The binder covers a surface of a type II toxin-antitoxin system VapC family toxin where helices and loops present a broad hydrophobic patch, with exposed backbone groups and charged side chains at its edges. It is a minibinder of 82 residues with three helices. All structures and binding effects described here are predicted by computation, and none has been measured in the laboratory.

Target sequence: MIYLDTSTCVGLLRGDISVSPATMHSIAPTELGIPVVVESELLIAATQSRDAERNTQIVRQFLLPFDKVPYDSSCCNLHCRIRLHLESVGAPTGTNIIVIAAMAMRHDATLLTCSPDLYRRIPGLKMVECGNDLEESLRLC

Starting binder sequence: SKKEKEEKIEKEIEEIFEKRDKIVDKLNKEKKVPSEKEYKELKKLDKELKKKYELLGDKGFIPYSPVAQVLAFWLRLKKAQQ

Folding the sequences together gives this model.
């Protein structure tokens, strides 16, 4: 199971990450999950953009095929441990980053992110940096 | 003038959207991934579009990749068949 964070979704939507026809054929959509907080962040970005109505519809259409992973109480122990660890090492981290990491760790998922620095201080998180080619990046997961 | 330059760039962006939409609509109706030729054209349009928005100074949320649109549509079809 691979989770896409907000930075990877934005990279896809902007065309910064290549997805060849062969890659499109090979992707199993059941292997890709979107933490629900990522959906929230994408909708915020779309709402704040210059063409909010168009961009909100683009985000909704982009997200349709992916499983949206809920945030529930099963993640709360991990959330607590991650937050307290980050405070103990003086690495303040936004709540959404901790939520994404807790969800990935709870479900033994690998996080595919274009912004690995946001997560680098979280022990036990399996993560792969998403480069400019989706197939290569997925292979490293 | 600066205003005339921006209006020209915006017109060029709309022309890129029209080319993009023709390809995407065709692929969606045919329920196919792009051919290699179509993929190269979509990548070319992606690159041109990003350059036009950079010339306007827009560094914000620019979610207009036709490749992303085709990927999402294809994955939806694939999921419905499984």
């Amino acid at each position: 199971m691979i989770y896409l964070d907000t930075s990877t979704c934005v990279g896809l939507l902007r065309g910064d990450i290549s997805v060849s026809p062969a890659t499109m054929h090979s992707i199993a959509p059941t292997e890709l999950g979107i933490p629900v907080v990522v959906e929230s962040e994408l909708l915020i970005a779309a709402t704040q953009s210059r063409d909010a109505e168009r961009n909100t519809q683009i985000v909704r259409q982009f997200l349709l095929p992916f499983d949206k992973v809920p945030y529930d109480s099963s993640c709360c122990n991990l959330h607590c441990r991650i937050r307290l660890h980050l405070e103990s090492v003086g690495a303040p981290t936004g709540t959404n980053i901790i939520v994404i990491a807790a969800m990935a760790m709870r479900h033994d998922a690998t996080l595919l992110t274009c912004s690995p620095d946001l997560y680098r201080r979280i022990p036990g998180l399996k993560m792969v940096e998403c480069g400019n080619d989706l197939e290569e990046s997925l292979r490293l997961c | 003038s600066k205003k005339e330059k921006e209006e020209k760039i915006e017109k060029e962006i709309e022309e890129i959207f029209e080319k993009r939409d023709k390809i995407v609509d065709k692929l969606n109706k045919e329920k196919k991934v792009p051919s290699e030729k179509e993929y190269k054209e979509l990548k070319k349009l992606d690159k041109e579009l990003k350059k036009k928005y950079e010339l306007l100074g827009d560094k914000g949320f620019i979610p207009y990749s036709p490749v992303a649109q085709v990927l999402a549509f294809w994955l939806r079809l694939k999921k419905a068949q499984q």

In the starting design, the binder's third helix lies across target Val19, Met24, Pro29, Phe62 and Pro65. The loop before it places Phe61, Pro63 and Tyr64 around target Leu13, Asn55 and Ile58. Binder Val33 and Pro34 in the first loop, with Glu36 and Tyr39 in the second helix, cover the target between Val19 and His25, while the first helix reaches target Arg50 and Arg54. Each round makes substitutions in the working design, the best sequence so far, and is judged against it.

Round 1 introduces Tyr64Leu/Ala72Phe, and the modelled interaction gets much weaker. Binder Tyr64 makes a backbone-to-backbone hydrogen bond with target Leu13 and also hydrogen-bonds to Asn55. Leucine loses both bonds and touches only Ile58. In the third helix, the bulkier Phe72 keeps target Phe62 but exchanges Pro65 for Gln61. The lost bonds are a plausible cause, although the two substitutions cannot be separated.

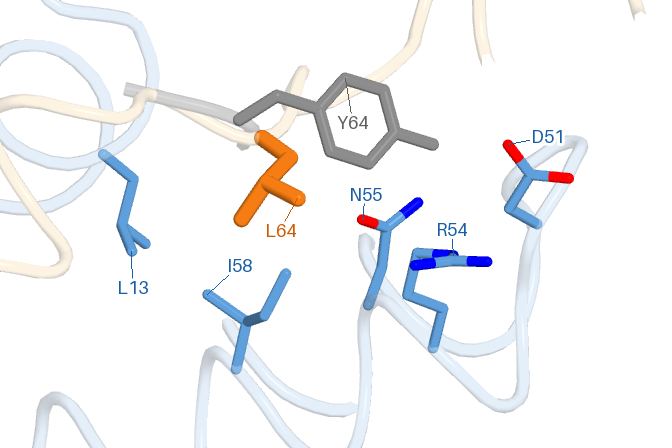
Tyr64Leu beside target Leu13, Asn55 and Ile58, with the old side chain in gray, the new one in orange and target residues in blue. Each close-up shows one of several predicted models, with close polar atoms joined by dashes; the text counts only contacts that most of the models share.

In round 2, Glu36Leu/Tyr39Arg scores far below the working design. Binder Glu36 rests against target Pro21, whereas leucine finds no lasting partner. Tyr39 lies along target Val19, Ser20 and Pro21 and hydrogen-bonds to the Val19 backbone, but arginine retains only the Pro21 contact. A flexible, charged chain probably fits this stretch less well than a flat ring, though either substitution may contribute.

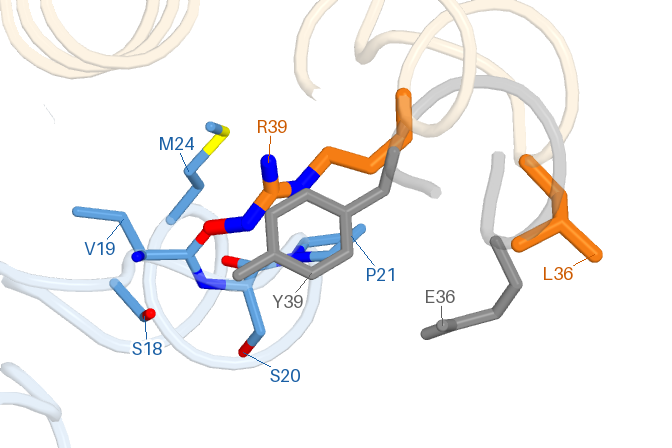
Glu36Leu/Tyr39Arg with target Val19, Ser20 and Pro21.

The Phe17Glu/Tyr64Phe variant of round 3 is expected to be a weaker binder. In the first helix, Glu17 replaces packing against target Arg54 with a salt bridge, but binder Arg20 also comes near that arginine, which may offset the attraction. Phe64 touches target Leu13 and Ile58 without either hydrogen bond of the tyrosine. A new salt bridge thus does not guarantee a net gain.

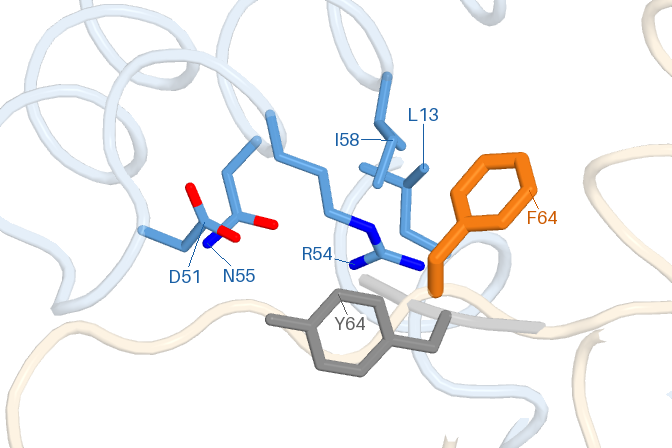
Tyr64Phe near target Leu13, Asn55 and Ile58.

Round 4 tests Leu75Phe, which scores below the working design. From the third helix, Leu75 sits among target Ile27, Pro29, Pro65 and Phe66. Phenylalanine keeps these neighbours and reaches Leu32 as well, yet binder Tyr64 loses its contacts with target Asn55 and Ile58. The larger ring may alter how the binder seats, so that a local gain has a distant cost.

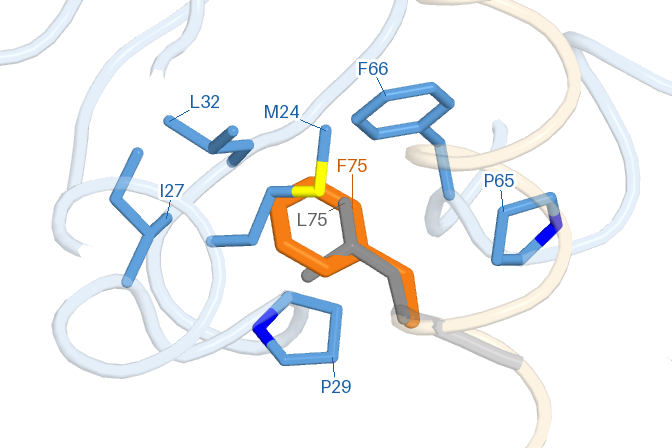
Leu75Phe among target Ile27, Pro29, Leu32, Pro65 and Phe66.

With Tyr39Phe in round 5, the modelled interaction becomes much weaker. The ring still covers target Val19, Ser20 and Pro21, and adds Met24, but without a hydroxyl it cannot bond to the Val19 backbone. Binder Tyr64 also loses its bond to target Asn55. Since arginine at position 39 likewise lacks the backbone bond, the hydroxyl appears to be an anchor that packing alone does not replace.

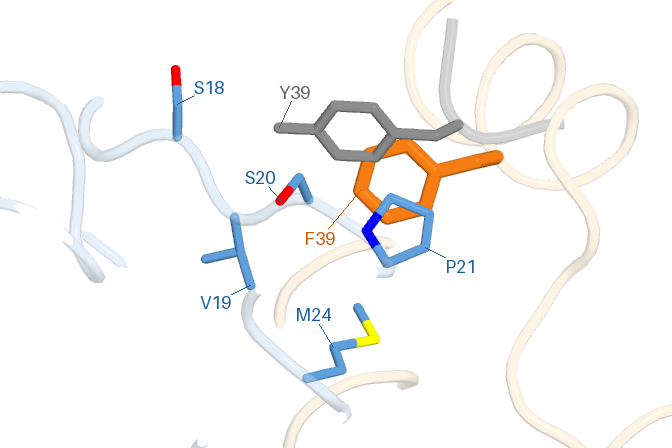
Tyr39Phe alongside target Val19, Ser20, Pro21 and Met24.

Round 6 makes Tyr64Phe alone, and the variant scores below the working design. Phenylalanine lies against target Leu13, Asn55, Ile58 and Val59, but the hydrogen bonds to Asn55 and Leu13 both disappear. The Leu13 bond involves only backbone atoms, so its loss suggests that the hydroxyl helps position the whole binder loop. This substitution could also account for the decline in round 3.

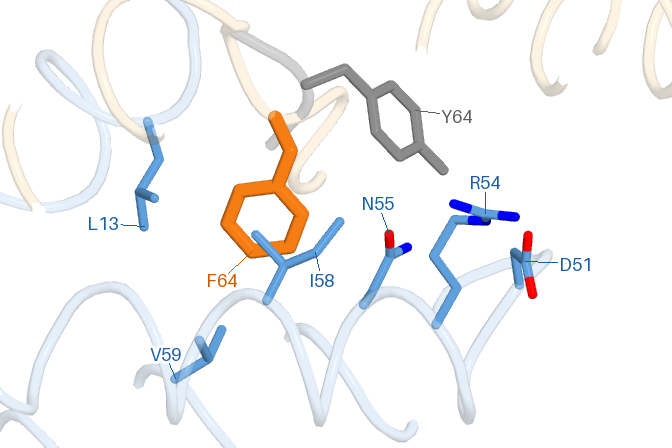
Tyr64Phe with target Leu13, Asn55, Ile58 and Val59.

Val33Leu, in round 7, is expected to give a weaker binder. Valine in the binder's first loop meets target Pro21, Met24 and His25, while the longer leucine gives up Pro21. Nearby, binder Pro34 and Glu36 lose their contacts with target Met24 and Pro21, respectively. The compact valine probably lets this segment settle closer to the target.

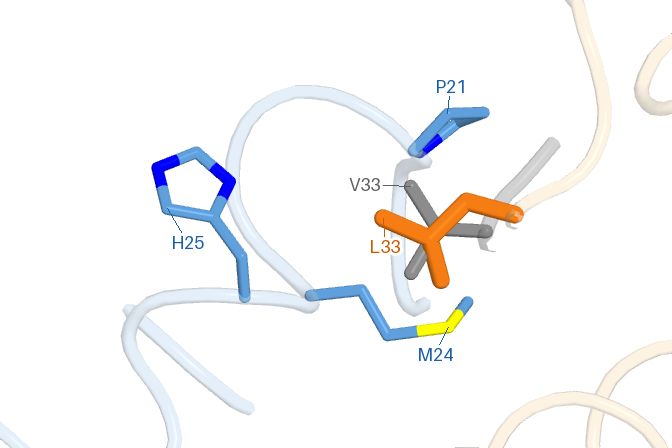
Val33Leu beside target Pro21, Met24 and His25.

Round 8 introduces Leu71Pro, and the modelled interaction weakens. Leucine contacts target Val19 and Met24, whereas proline holds no consistent contact and the binder shifts on the target. New contacts form, but binder Trp74 loses its hydrogen bond to the target Met24 backbone. Proline lacks the amide hydrogen needed within a helix, so it may distort the third helix as well as removing hydrophobic surface.

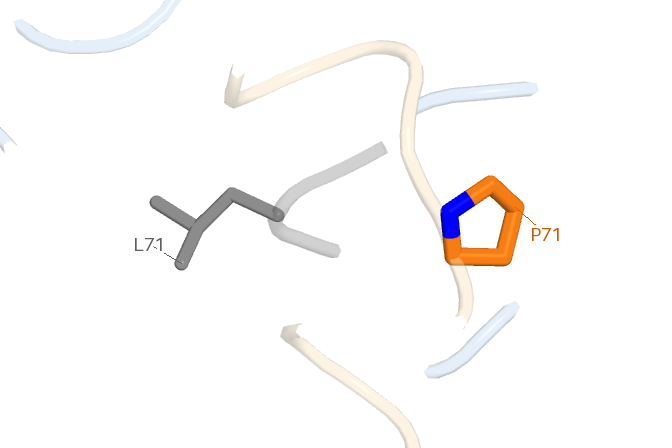
Leu71Pro, with the old binder superimposed on the new pose.

In round 9, Asp58Glu/Lys78Ala scores far below the working design. Binder Asp58, in the second loop, forms a salt bridge with target Arg50, but the longer glutamate only grazes Ser49 and Arg50. In the third helix, Lys78 donates hydrogen bonds to the backbone of target His25 and Ile27, and alanine preserves only the contact with Pro29. Both sites lose polar interactions, and their shares of the penalty are unresolved.

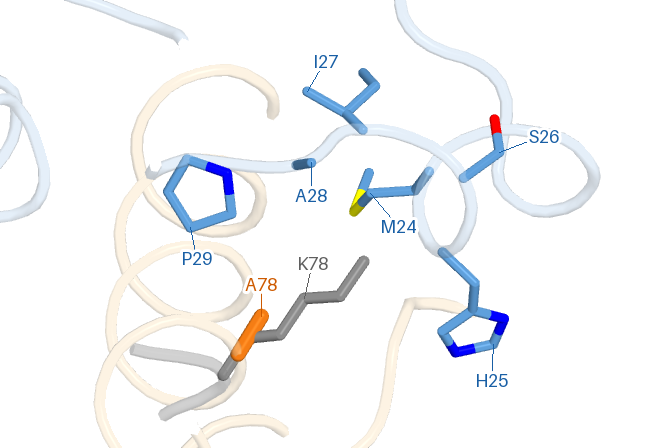
Lys78Ala near target His25, Ile27 and Pro29.

Round 10 combines Tyr64Met/Gln81Ala, and the result is expected to be a much weaker binder. Methionine stays against target Asn55 and Ile58 but makes neither of the tyrosine's hydrogen bonds, and the adjacent binder Pro63 comes away from target Leu13, Asn55 and Ile58. Position 81 has no stable target contact with either side chain. Disruption of the loop is therefore the likelier explanation, although an indirect effect of Gln81Ala remains possible.

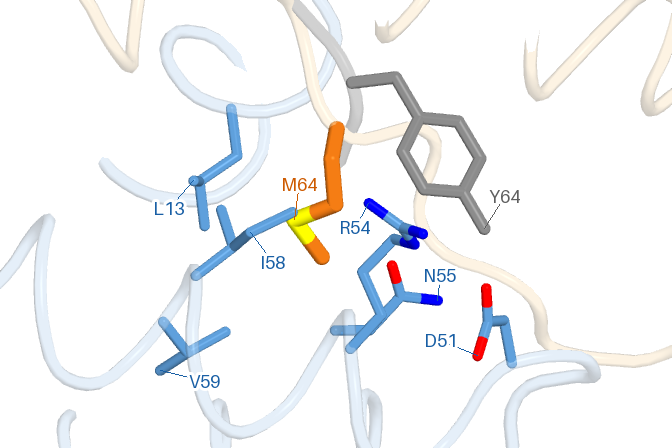
Tyr64Met beside target Leu13, Asn55 and Ile58.

Pro34Ala, in round 11, makes the modelled interaction much weaker. Proline rests on target Met24, while alanine only brushes Pro21. Binder Val33 also loses target Met24, and binder Tyr64 parts from Asn55. The proline ring restricts the backbone, so it plausibly shapes the first loop in addition to making its own contact. The working design is still the starting sequence.

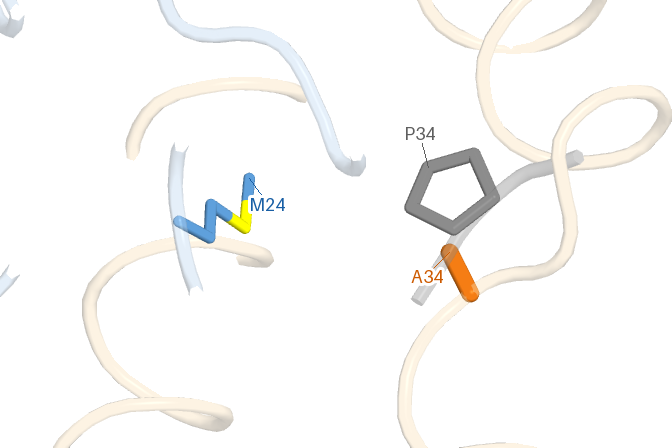
Pro34Ala with target Met24.

Round 12 introduces Leu55Glu/Arg76Gln, which scores above the working design. In the third helix, Gln76 preserves the arginine's packing against target Leu64 and Pro65 and adds a hydrogen bond to the backbone of Gln61. The shorter, neutral amide seems well matched to that distance. Binder position 55, in the second helix, has no lasting target contact before or after, but its contribution cannot be excluded. Both substitutions are carried forward.

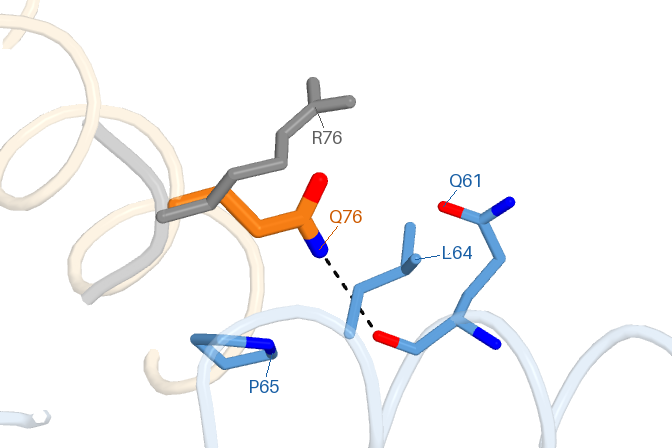
Arg76Gln beside target Gln61, Leu64 and Pro65.

With Phe17Lys in round 13, the design is expected to be a weaker binder. Phe17 touches target Arg54 only lightly in the current working design. Lysine puts a positive charge near that arginine, binder Arg20 approaches it too, and binder Tyr64 loses its hold on target Asn55. Repulsion between like charges is a reasonable explanation.

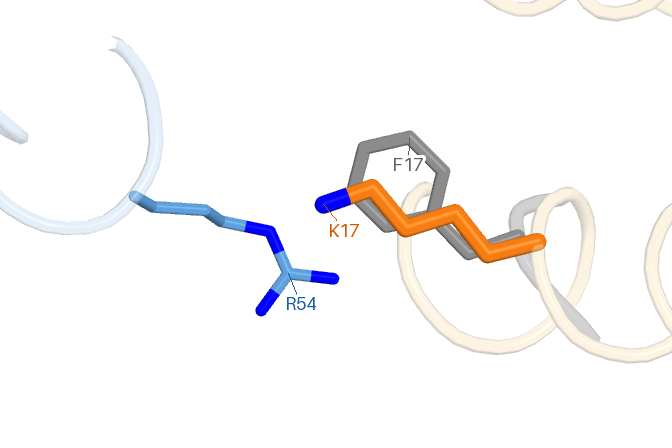
Phe17Lys near target Arg54.

Round 14 tests Asp58Phe, and the modelled interaction gets stronger. By this stage Asp58 makes only marginal contact with target Arg50, so there is no firm salt bridge to sacrifice. Phenylalanine lies against the arginine, whose long chain and flat guanidinium group can suit an aromatic ring. Binder Lys50 also gains hydrogen bonds to the backbone of target Arg14 and Gly15, so the benefit may be partly indirect. Phe58 joins the working design.

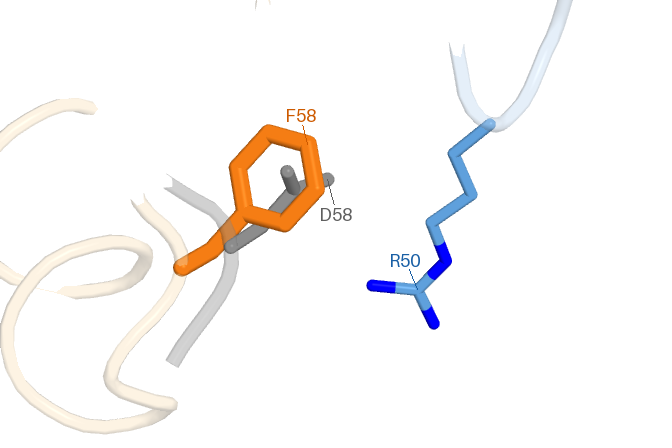
Asp58Phe beside target Arg50.

In round 15, Pro66Gly scores above the working design. Neither residue, at the start of the binder's third helix, has a stable target contact, and binder Lys50 loses its bond to target Arg14. The contacts do not explain the gain. Glycine might allow the neighbouring loop to settle more easily, but this is conjecture. The substitution is retained.

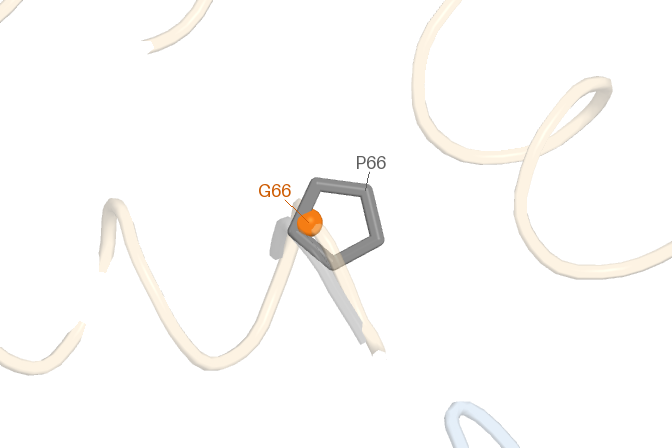
The Pro66Gly site in the binder.

Round 16 introduces Glu10Pro, and the modelled interaction gets weaker. Glu10 now only skims target Arg50, and proline loses even that. Binder Ile9 and Phe61 acquire new contacts, but Phe61 leaves target Asn55 and Tyr64 no longer hydrogen-bonds to it. Proline may disturb the first helix enough to unsettle these loop residues, and the substitution is discarded.

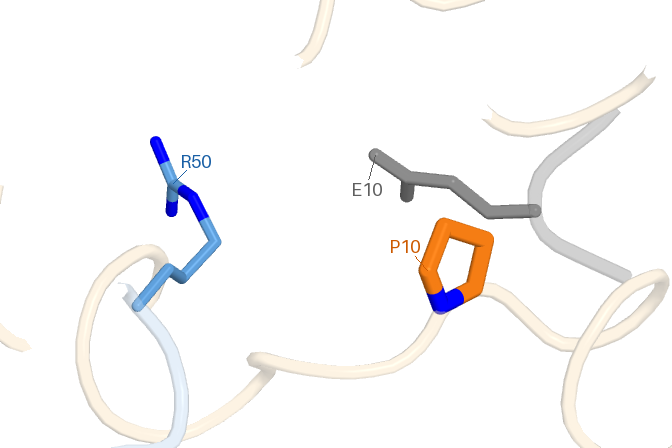
Glu10Pro near target Arg50.

The best design overall is that of round 15, which carries Leu55Glu/Asp58Phe/Pro66Gly/Arg76Gln. It scores far above the starting design, and its interface is predicted with confidence.

Final binder sequence: SKKEKEEKIEKEIEEIFEKRDKIVDKLNKEKKVPSEKEYKELKKLDKELKKKYEELGFKGFIPYSGVAQVLAFWLQLKKAQQ

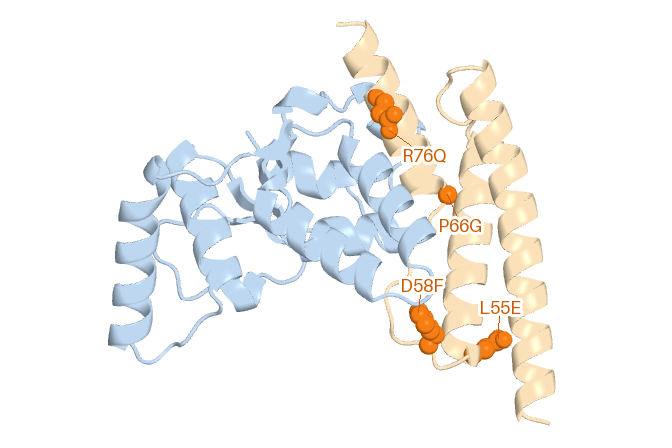
The final complex, with the target in pale blue, the binder in pale orange and side chains that differ from the start as orange spheres.

The predictions favor a binder that combines closely fitted hydrophobic packing with hydrogen bonds to the target's exposed backbone. Tyrosine supplies both at binder positions 39 and 64, against target Val19 and against Leu13 and Asn55, respectively. The bond from Tyr64 to Asn55 disappears in many lower-scoring variants, even when the substitution lies elsewhere. Around target Met24, the preferred binder residues are a compact valine at 33, a rigid proline at 34 and leucine at 71, while leucine at 75 suits the patch near target Pro29 and Phe66. The third helix also appears to benefit from donors that reach the target backbone, glutamine at 76 and lysine at 78, although each is tested only in a paired substitution. Glycine is favored at 66 and phenylalanine at 58, though neither is among the steady contacts of the final model. The predictions argue against removing either tyrosine hydroxyl, enlarging the side chains at 33 or 75, placing a positive charge beside target Arg54, or putting proline at helical positions 10 and 71.